A phenylalanine on one of the target's helices, with a second phenylalanine and several aliphatic side chains for company, gave this binding site its hydrophobic character. The target was a Streptococcus toxin of the RelE/ParE family, from a type II toxin-antitoxin system, and the binder was a nanobody, numbered here sequentially rather than by an antibody scheme. Nothing was measured at the bench: every structure and every effect was a computed prediction.

Target sequence: MDRYKVELAPEVFEQIQSIKNYITVVLQSLVNADRTVERIFDDLERLELFPERGFDADEKVGVQLSKHVKSRGISISKGSYLAFYTIKEDEKLVYVTHLVSSKSDYASLFKL

Starting nanobody: EVQLVESGGGLVQAGGSLRLSCVASGIDFPKNWMAWYRQPPGNERDWVATILRRFTFYADSVKGRFTVSRDNAKNTLYLQMNSLEPEDTATYYCWDDQNSIWGQGTLVTVSS

That phenylalanine was target F13, and in the starting model binder W33, T50, L52 and F57 all lay against it. W33, in CDR1, also reached target I16, Q17 and K20, while F55, in CDR2, covered target V6, L8, F41 and E45. Salt bridges joined binder R53 to target D42 and E45, binder R54 to target E48, and binder D97, in CDR3, to target K20. Each variant was built on and compared with the best design so far, called the reference, beginning with this one.

## Variant 1: proline in CDR2

K31L/F55P weakened the modelled interaction and was dropped. Binder K31, in CDR1, had made no lasting contact, whereas F55 had rested on target V6, L8, F41 and E45. The variant could not be placed reliably. Proline offers no aromatic surface and restricts the backbone, so it was the likelier cause, though it was not tested alone.

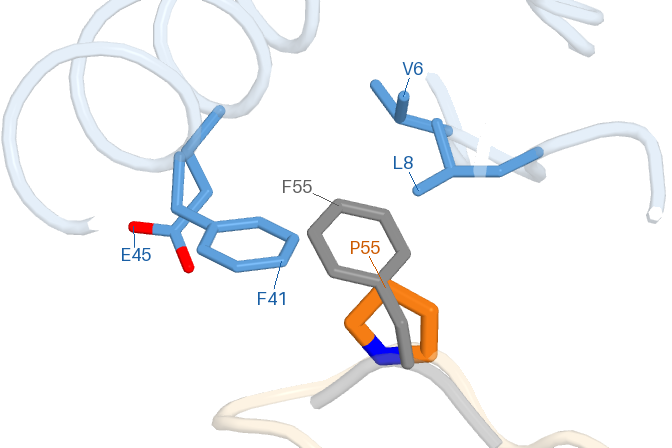
F55P laid onto the earlier design's pose, with the old side chain in gray, the new one in orange and target V6, L8, F41 and E45 in blue. These views use one predicted model apiece and draw its polar contacts as dashes; the text counts only contacts that most of the models share.

## Variant 2: charges in two loops

With K31R/R54S/T56I/F57D, the modelled interaction got weaker, and the starting design remained the reference. Binder K31 and T56 had no steady partners, but R54 had paired with target E48, and F57 had covered target L8 and F13. No dependable pose emerged. Removing an arginine and adding an aspartate made CDR2 less positive, which may have suited the site's acidic side poorly.

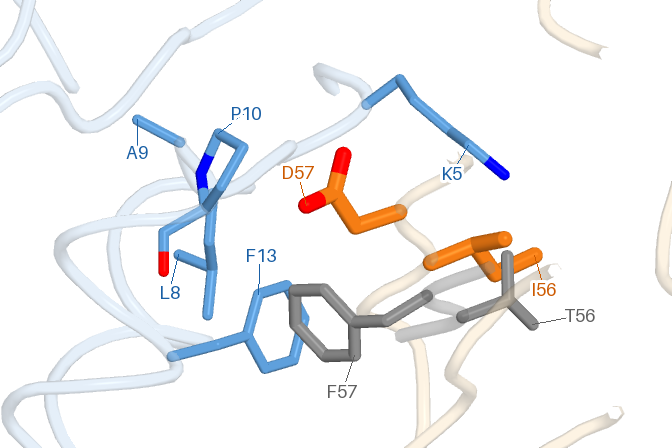
F57D and T56I near target K5, L8, A9, P10 and F13.

## Variant 3: smaller side chains in CDR2

L52V/F57D made the modelled interaction stronger and became the reference. Binder V52 kept the leucine's contacts with target F13 and F41, while D57 stayed against F13 but no longer reached L8. Elsewhere, binder F55 gained target F13, binder D97 formed a hydrogen bond to target Q17, and binder W33 left target K20.

Aspartate is no natural partner for a phenyl ring, so the gain may have come from smaller side chains letting their neighbours settle. F57D had also been part of variant 2, a reminder that a combined result is no verdict on each of its changes.

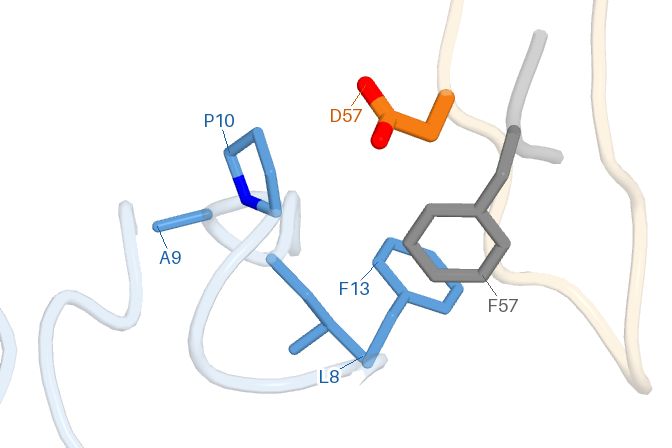
F57D beside target L8, A9, P10 and F13.

## Variant 4: the arginine pair

After R53Y/R54D, the modelled interaction was much weaker, so both arginines stayed. Binder R53 had lain on target F41 and bridged to D42 and E45. Binder R54 had paired with target E48, despite the like charge of target R3 nearby. The new pose was uncertain, but tyrosine cannot form those salt bridges, and an aspartate would probably be repelled by the target's acidic residues.

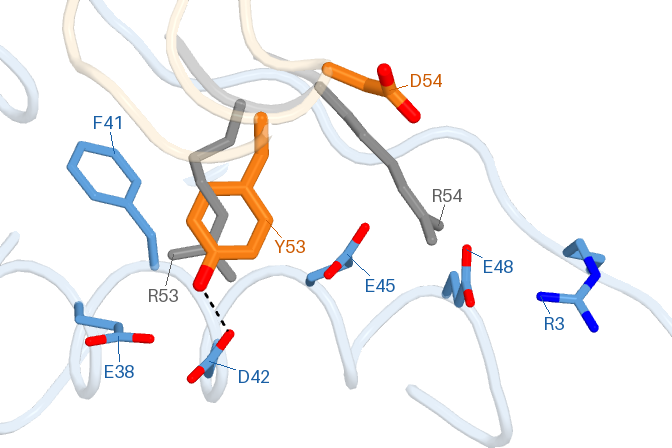
R53Y and R54D with target R3, E38, F41, D42, E45 and E48.

## Variant 5: branched side chains

R53T/F55I gave a weaker modelled interaction and was set aside. In the reference, binder F55 occupied a broad patch formed by target V6, L8, F13, F41, L44 and E45, and binder R53 reached target D42 and E45. With no trustworthy pose, the reason was an inference: isoleucine lacks the flat face of a ring, and threonine has neither the length nor the charge of arginine.

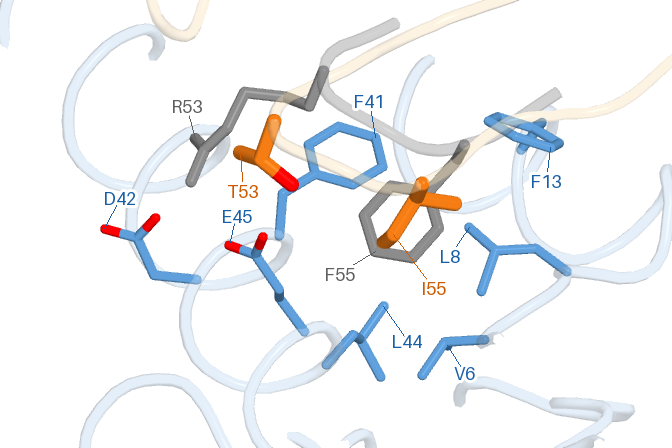
F55I and R53T among target V6, L8, F13, F41, D42, L44 and E45.

## Variant 6: changes in CDR3

D97N/S100L strengthened the modelled interaction greatly, and both changes were carried forward. Binder N97 kept the hydrogen bond to target Q17 and added a backbone hydrogen bond with K20. Binder L100 just grazed target K20, where serine had made no steady contact.

The other loops shifted too. Binder W33 exchanged target F13 for V37, and binder R53 gained a hydrogen bond to the backbone of target E38 and closer contact with E45, while binder R54 eased away from target E48. Unlike aspartate, asparagine can donate hydrogen bonds as well as accept them, but the benefit could have come from either change or from the wider resettling.

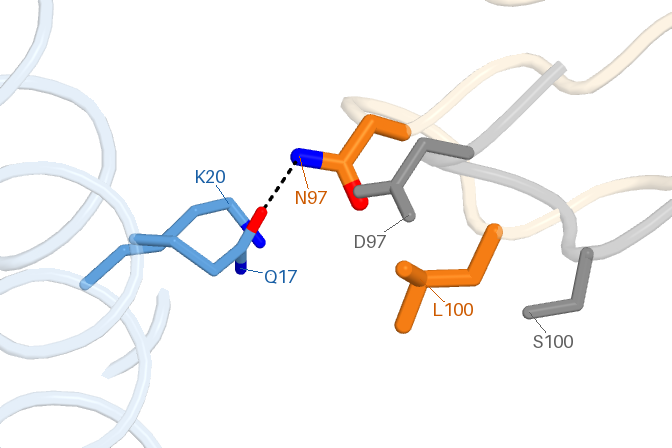
D97N and S100L next to target Q17 and K20.

## Variant 7: histidine in CDR1, leucine in CDR2

The modelled interaction became far weaker with W33H/D57L, which was not kept. Binder W33 had spanned target I16, Q17, V37 and F41, but histidine met only F13. Binder L57 added target L8 to the F13 contact at that position, and binder W47 reached target P10. Meanwhile, binder R53 traded its hydrogen bond to the backbone of target E38 for a salt bridge, and binder F55 lost target F13. The new contacts apparently did not make up for the losses, notably that of the broad indole ring.

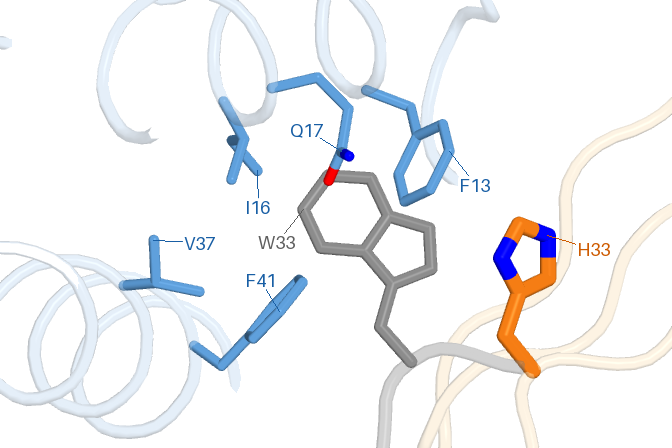
W33H with target F13, I16, Q17, V37 and F41.

## Variant 8: methionine and histidine in CDR2

V52M/F55H left the modelled interaction much weaker and the reference unchanged. Binder V52 had sat against target F41, which was also part of the patch under binder F55. The variant's position could not be established. A polar histidine would be costly to bury there, and the longer methionine may have added crowding.

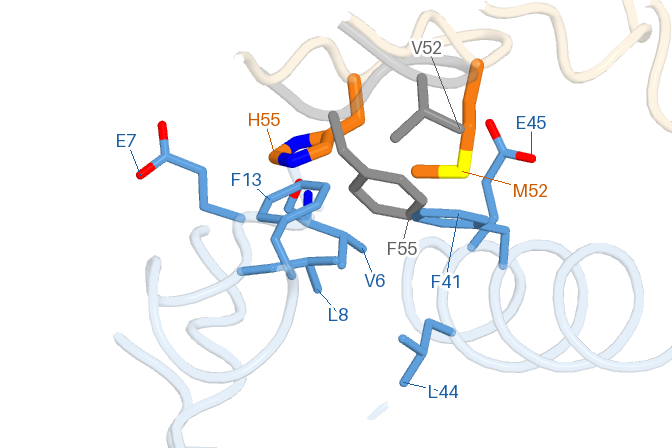
F55H and V52M near target V6, L8, F13, F41, L44 and E45.

## Variant 9: changes in all three loops

K31R/N32H/T56I/Q98N produced a stronger modelled interaction and took over as the reference. Where lysine had found no steady partner, binder R31 lay along target E38 and formed salt bridges with E38 and D42. Binder H32, like the asparagine, made no lasting contact, and I56 skimmed target F13 as threonine had. Binder N98 kept a faint contact with target D34 and also brushed K20 and L30.

R31 was the most plausible contributor, since arginine's broad guanidinium group can engage neighbouring carboxylates together. Its effect was not separated from those of the other changes.

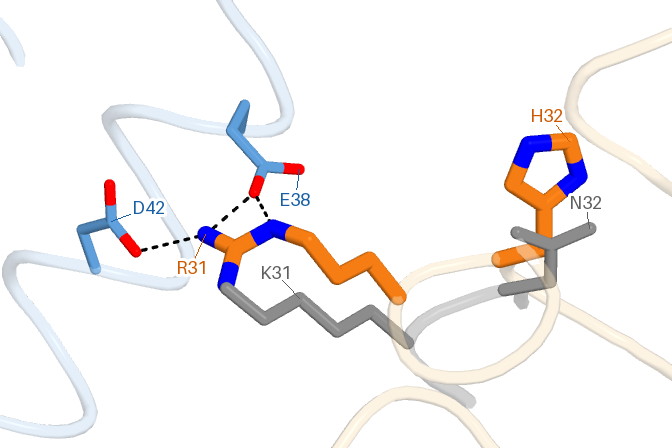
K31R and N32H near target E38 and D42.

## Variant 10: tyrosines in CDR2

A large weakening of the modelled interaction followed V52G/R53Y/F55Y/N97D, and the variant was discarded. Binder V52, R53 and F55 had all met target F41, with R53 also bridging to target E38, D42 and E45. Binder N97 had hydrogen bonded with target Q17 and K20. No reliable pose showed what survived. Glycine removed a side chain, R53Y removed a charge and F55Y brought a hydroxyl to a largely nonpolar patch, so several causes were possible.

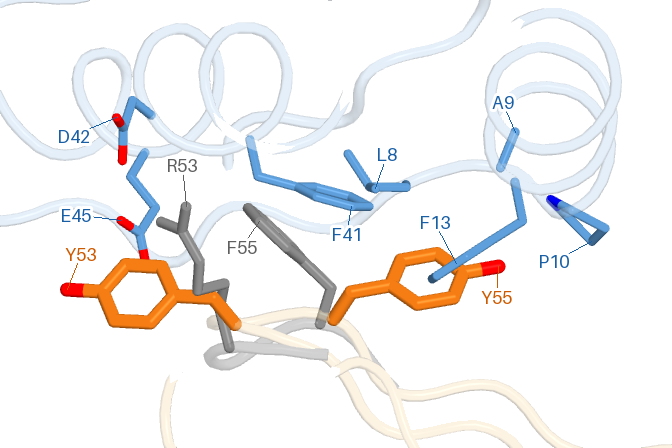
F55Y and R53Y laid onto the earlier design's pose, with target L8, P10, F13, F41, D42 and E45.

## Variant 11: leucines in CDR2 and CDR3

R54N/F55L/D57E/N97L sharply weakened the modelled interaction, and the reference stood. Binder R54 had bridged to target E45 and E48, binder F55 had filled the hydrophobic patch, and binder D57 had leaned on target F13. The new contacts were too uncertain to read. On chemical grounds, N54 could not replace the positive charge, nor could L97 reproduce asparagine's side-chain hydrogen bond to target Q17.

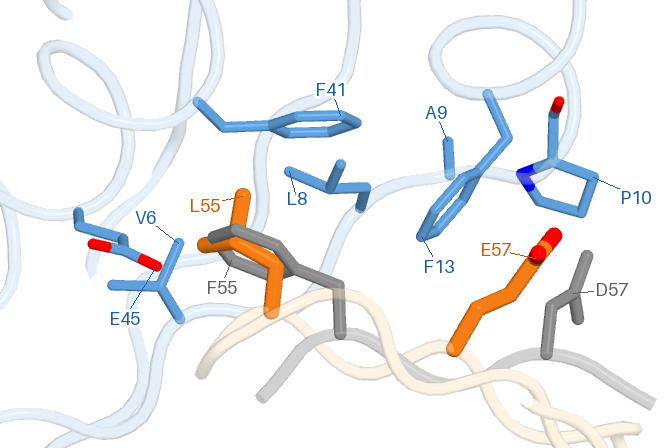
F55L and D57E with target V6, L8, P10, F13, F41 and E45.

## Variant 12: neutral residues for arginines

With R31T/R53Y/R54F/L100V, the modelled interaction was far weaker, and none of the changes was retained. Binder T31 only brushed target E38, Y53 rested on target F41, F54 lay against target E45, and V100 lost the leucine's light touch on target K20. The arginines' salt bridges to target E38, D42, E45 and E48 were all gone. The rings still found surface to lie on, which suggested that bulk could not substitute for complementary charge along this helix.

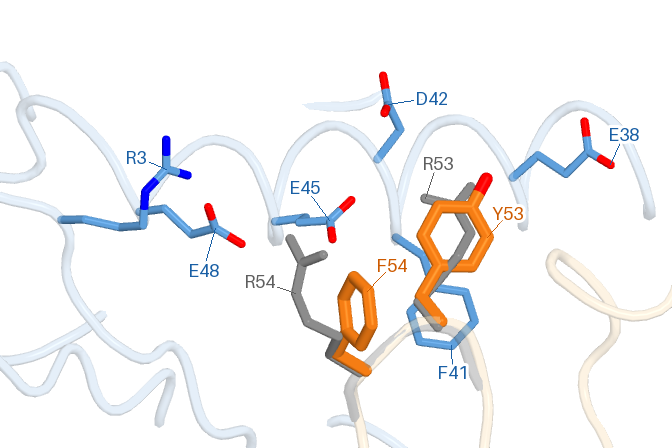
R53Y and R54F facing target R3, E38, F41, D42, E45 and E48.

## Variant 13: aromatic changes in CDR1

R31Y/W33F made the modelled interaction much weaker and was rejected. Binder R31 had paired with target E38 and D42, and W33 had stretched from target I16 and Q17 across to V37 and F41. The variant had no well-defined pose. The lost charge, the smaller ring at position 33, or both could have been responsible.

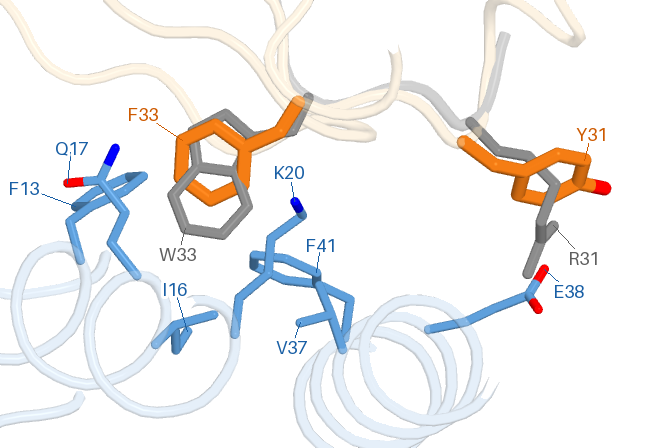
W33F and R31Y near target F13, I16, Q17, K20, V37, E38 and F41.

## Variant 14: redistributed charges

The modelled interaction weakened greatly under R53G/I56T/D57R/N97D, so the reference was kept. Binder G53 scarcely reached target E45, whereas arginine had engaged E38, F41, D42 and E45. Binder T56 still skimmed target F13. New salt bridges formed between binder R57 and target E14 and between binder D97 and target K20, although the hydrogen bond to target Q17 disappeared. Charge pairs gained elsewhere seemingly could not replace the network around binder R53.

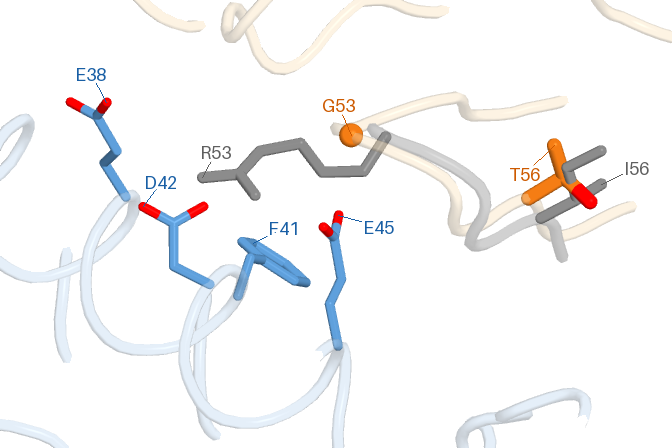
R53G and I56T with target E38, F41, D42 and E45.

## Variant 15: rings in CDR2 and CDR3

I56Y/N97F led to a far weaker modelled interaction and went no further. Binder Y56 exchanged a faint contact with target F13 for a hydrogen bond to target K5. Binder F97 lay against target Q17 but lost the hydrogen bonds with Q17 and K20. This polar edge of the site probably preferred a small hydrogen-bonding partner, though a cost from the tyrosine could not be excluded.

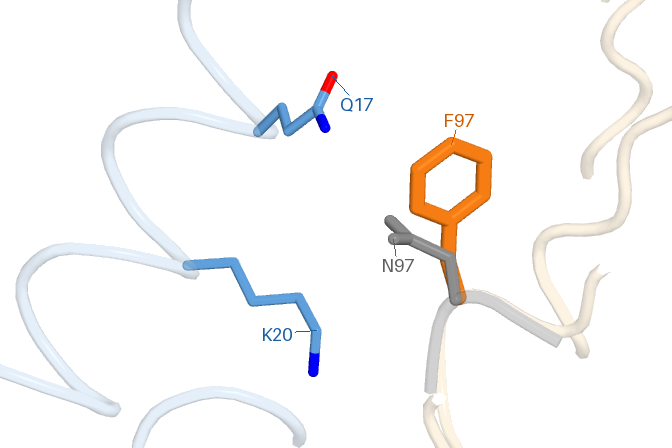
N97F beside target Q17 and K20.

## Variant 16: leucine in CDR2, serine in CDR3

F55L/N98S weakened the modelled interaction by a wide margin and was not adopted. Binder L55 held on to target V6, F41 and E45 but no longer reached L8, F13 or L44. Binder S98 kept only a glancing contact with target K20. Binder W33 and V52 picked up target F13 as binder D57 lost it, and binder R31 no longer lay along target E38. Since N98 had touched the target only lightly, incomplete filling of the patch by leucine was the likelier explanation.

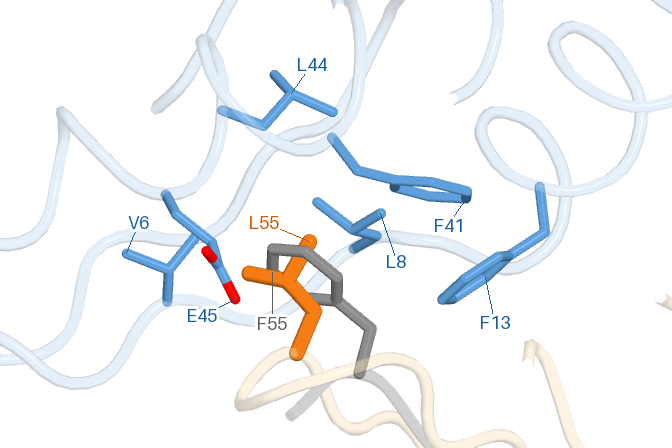
F55L among target V6, L8, F13, F41, L44 and E45.

## The resulting design

Variant 9 was the best design overall, with a modelled interaction far stronger than that of the start and a confidently predicted interface. It carried K31R/N32H/L52V/T56I/F57D/D97N/Q98N/S100L.

Final nanobody: EVQLVESGGGLVQAGGSLRLSCVASGIDFPRHWMAWYRQPPGNERDWVATIVRRFIDYADSVKGRFTVSRDNAKNTLYLQMNSLEPEDTATYYCWDNNNLIWGQGTLVTVSS

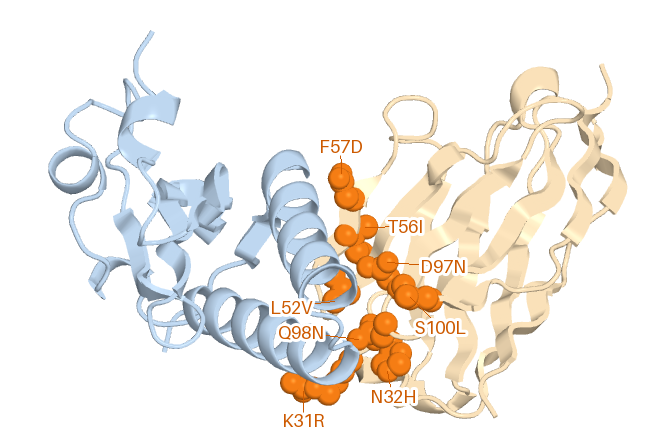
The whole final complex, with the target in pale blue, the binder in pale orange and the side chains that differ from the start as orange spheres.

## What the predictions favored

Every variant combined changes, so preferences at single positions remained inferences. For the hydrophobic centre, the predictions favored large aromatic side chains: binder F55 over target V6, L8, F13, F41 and L44, and binder W33 across target I16, Q17, V37 and F41. Compact residues completed this surface, with binder T50 and D57 at target F13 and binder V52 at target F41.

Along the acidic stretch of target E38, D42, E45 and E48, they favored long, positive side chains, supplied by binder R31, R53 and R54. At target Q17 and K20, they favored a small, neutral hydrogen-bonding residue, binder N97.

The binder changes to avoid were those that repeatedly accompanied weaker modelled interactions: smaller rings at 33, aliphatic or more polar replacements at 55, loss of arginine at 31, 53 or 54, and hydrophobic residues or a return to aspartate at 97.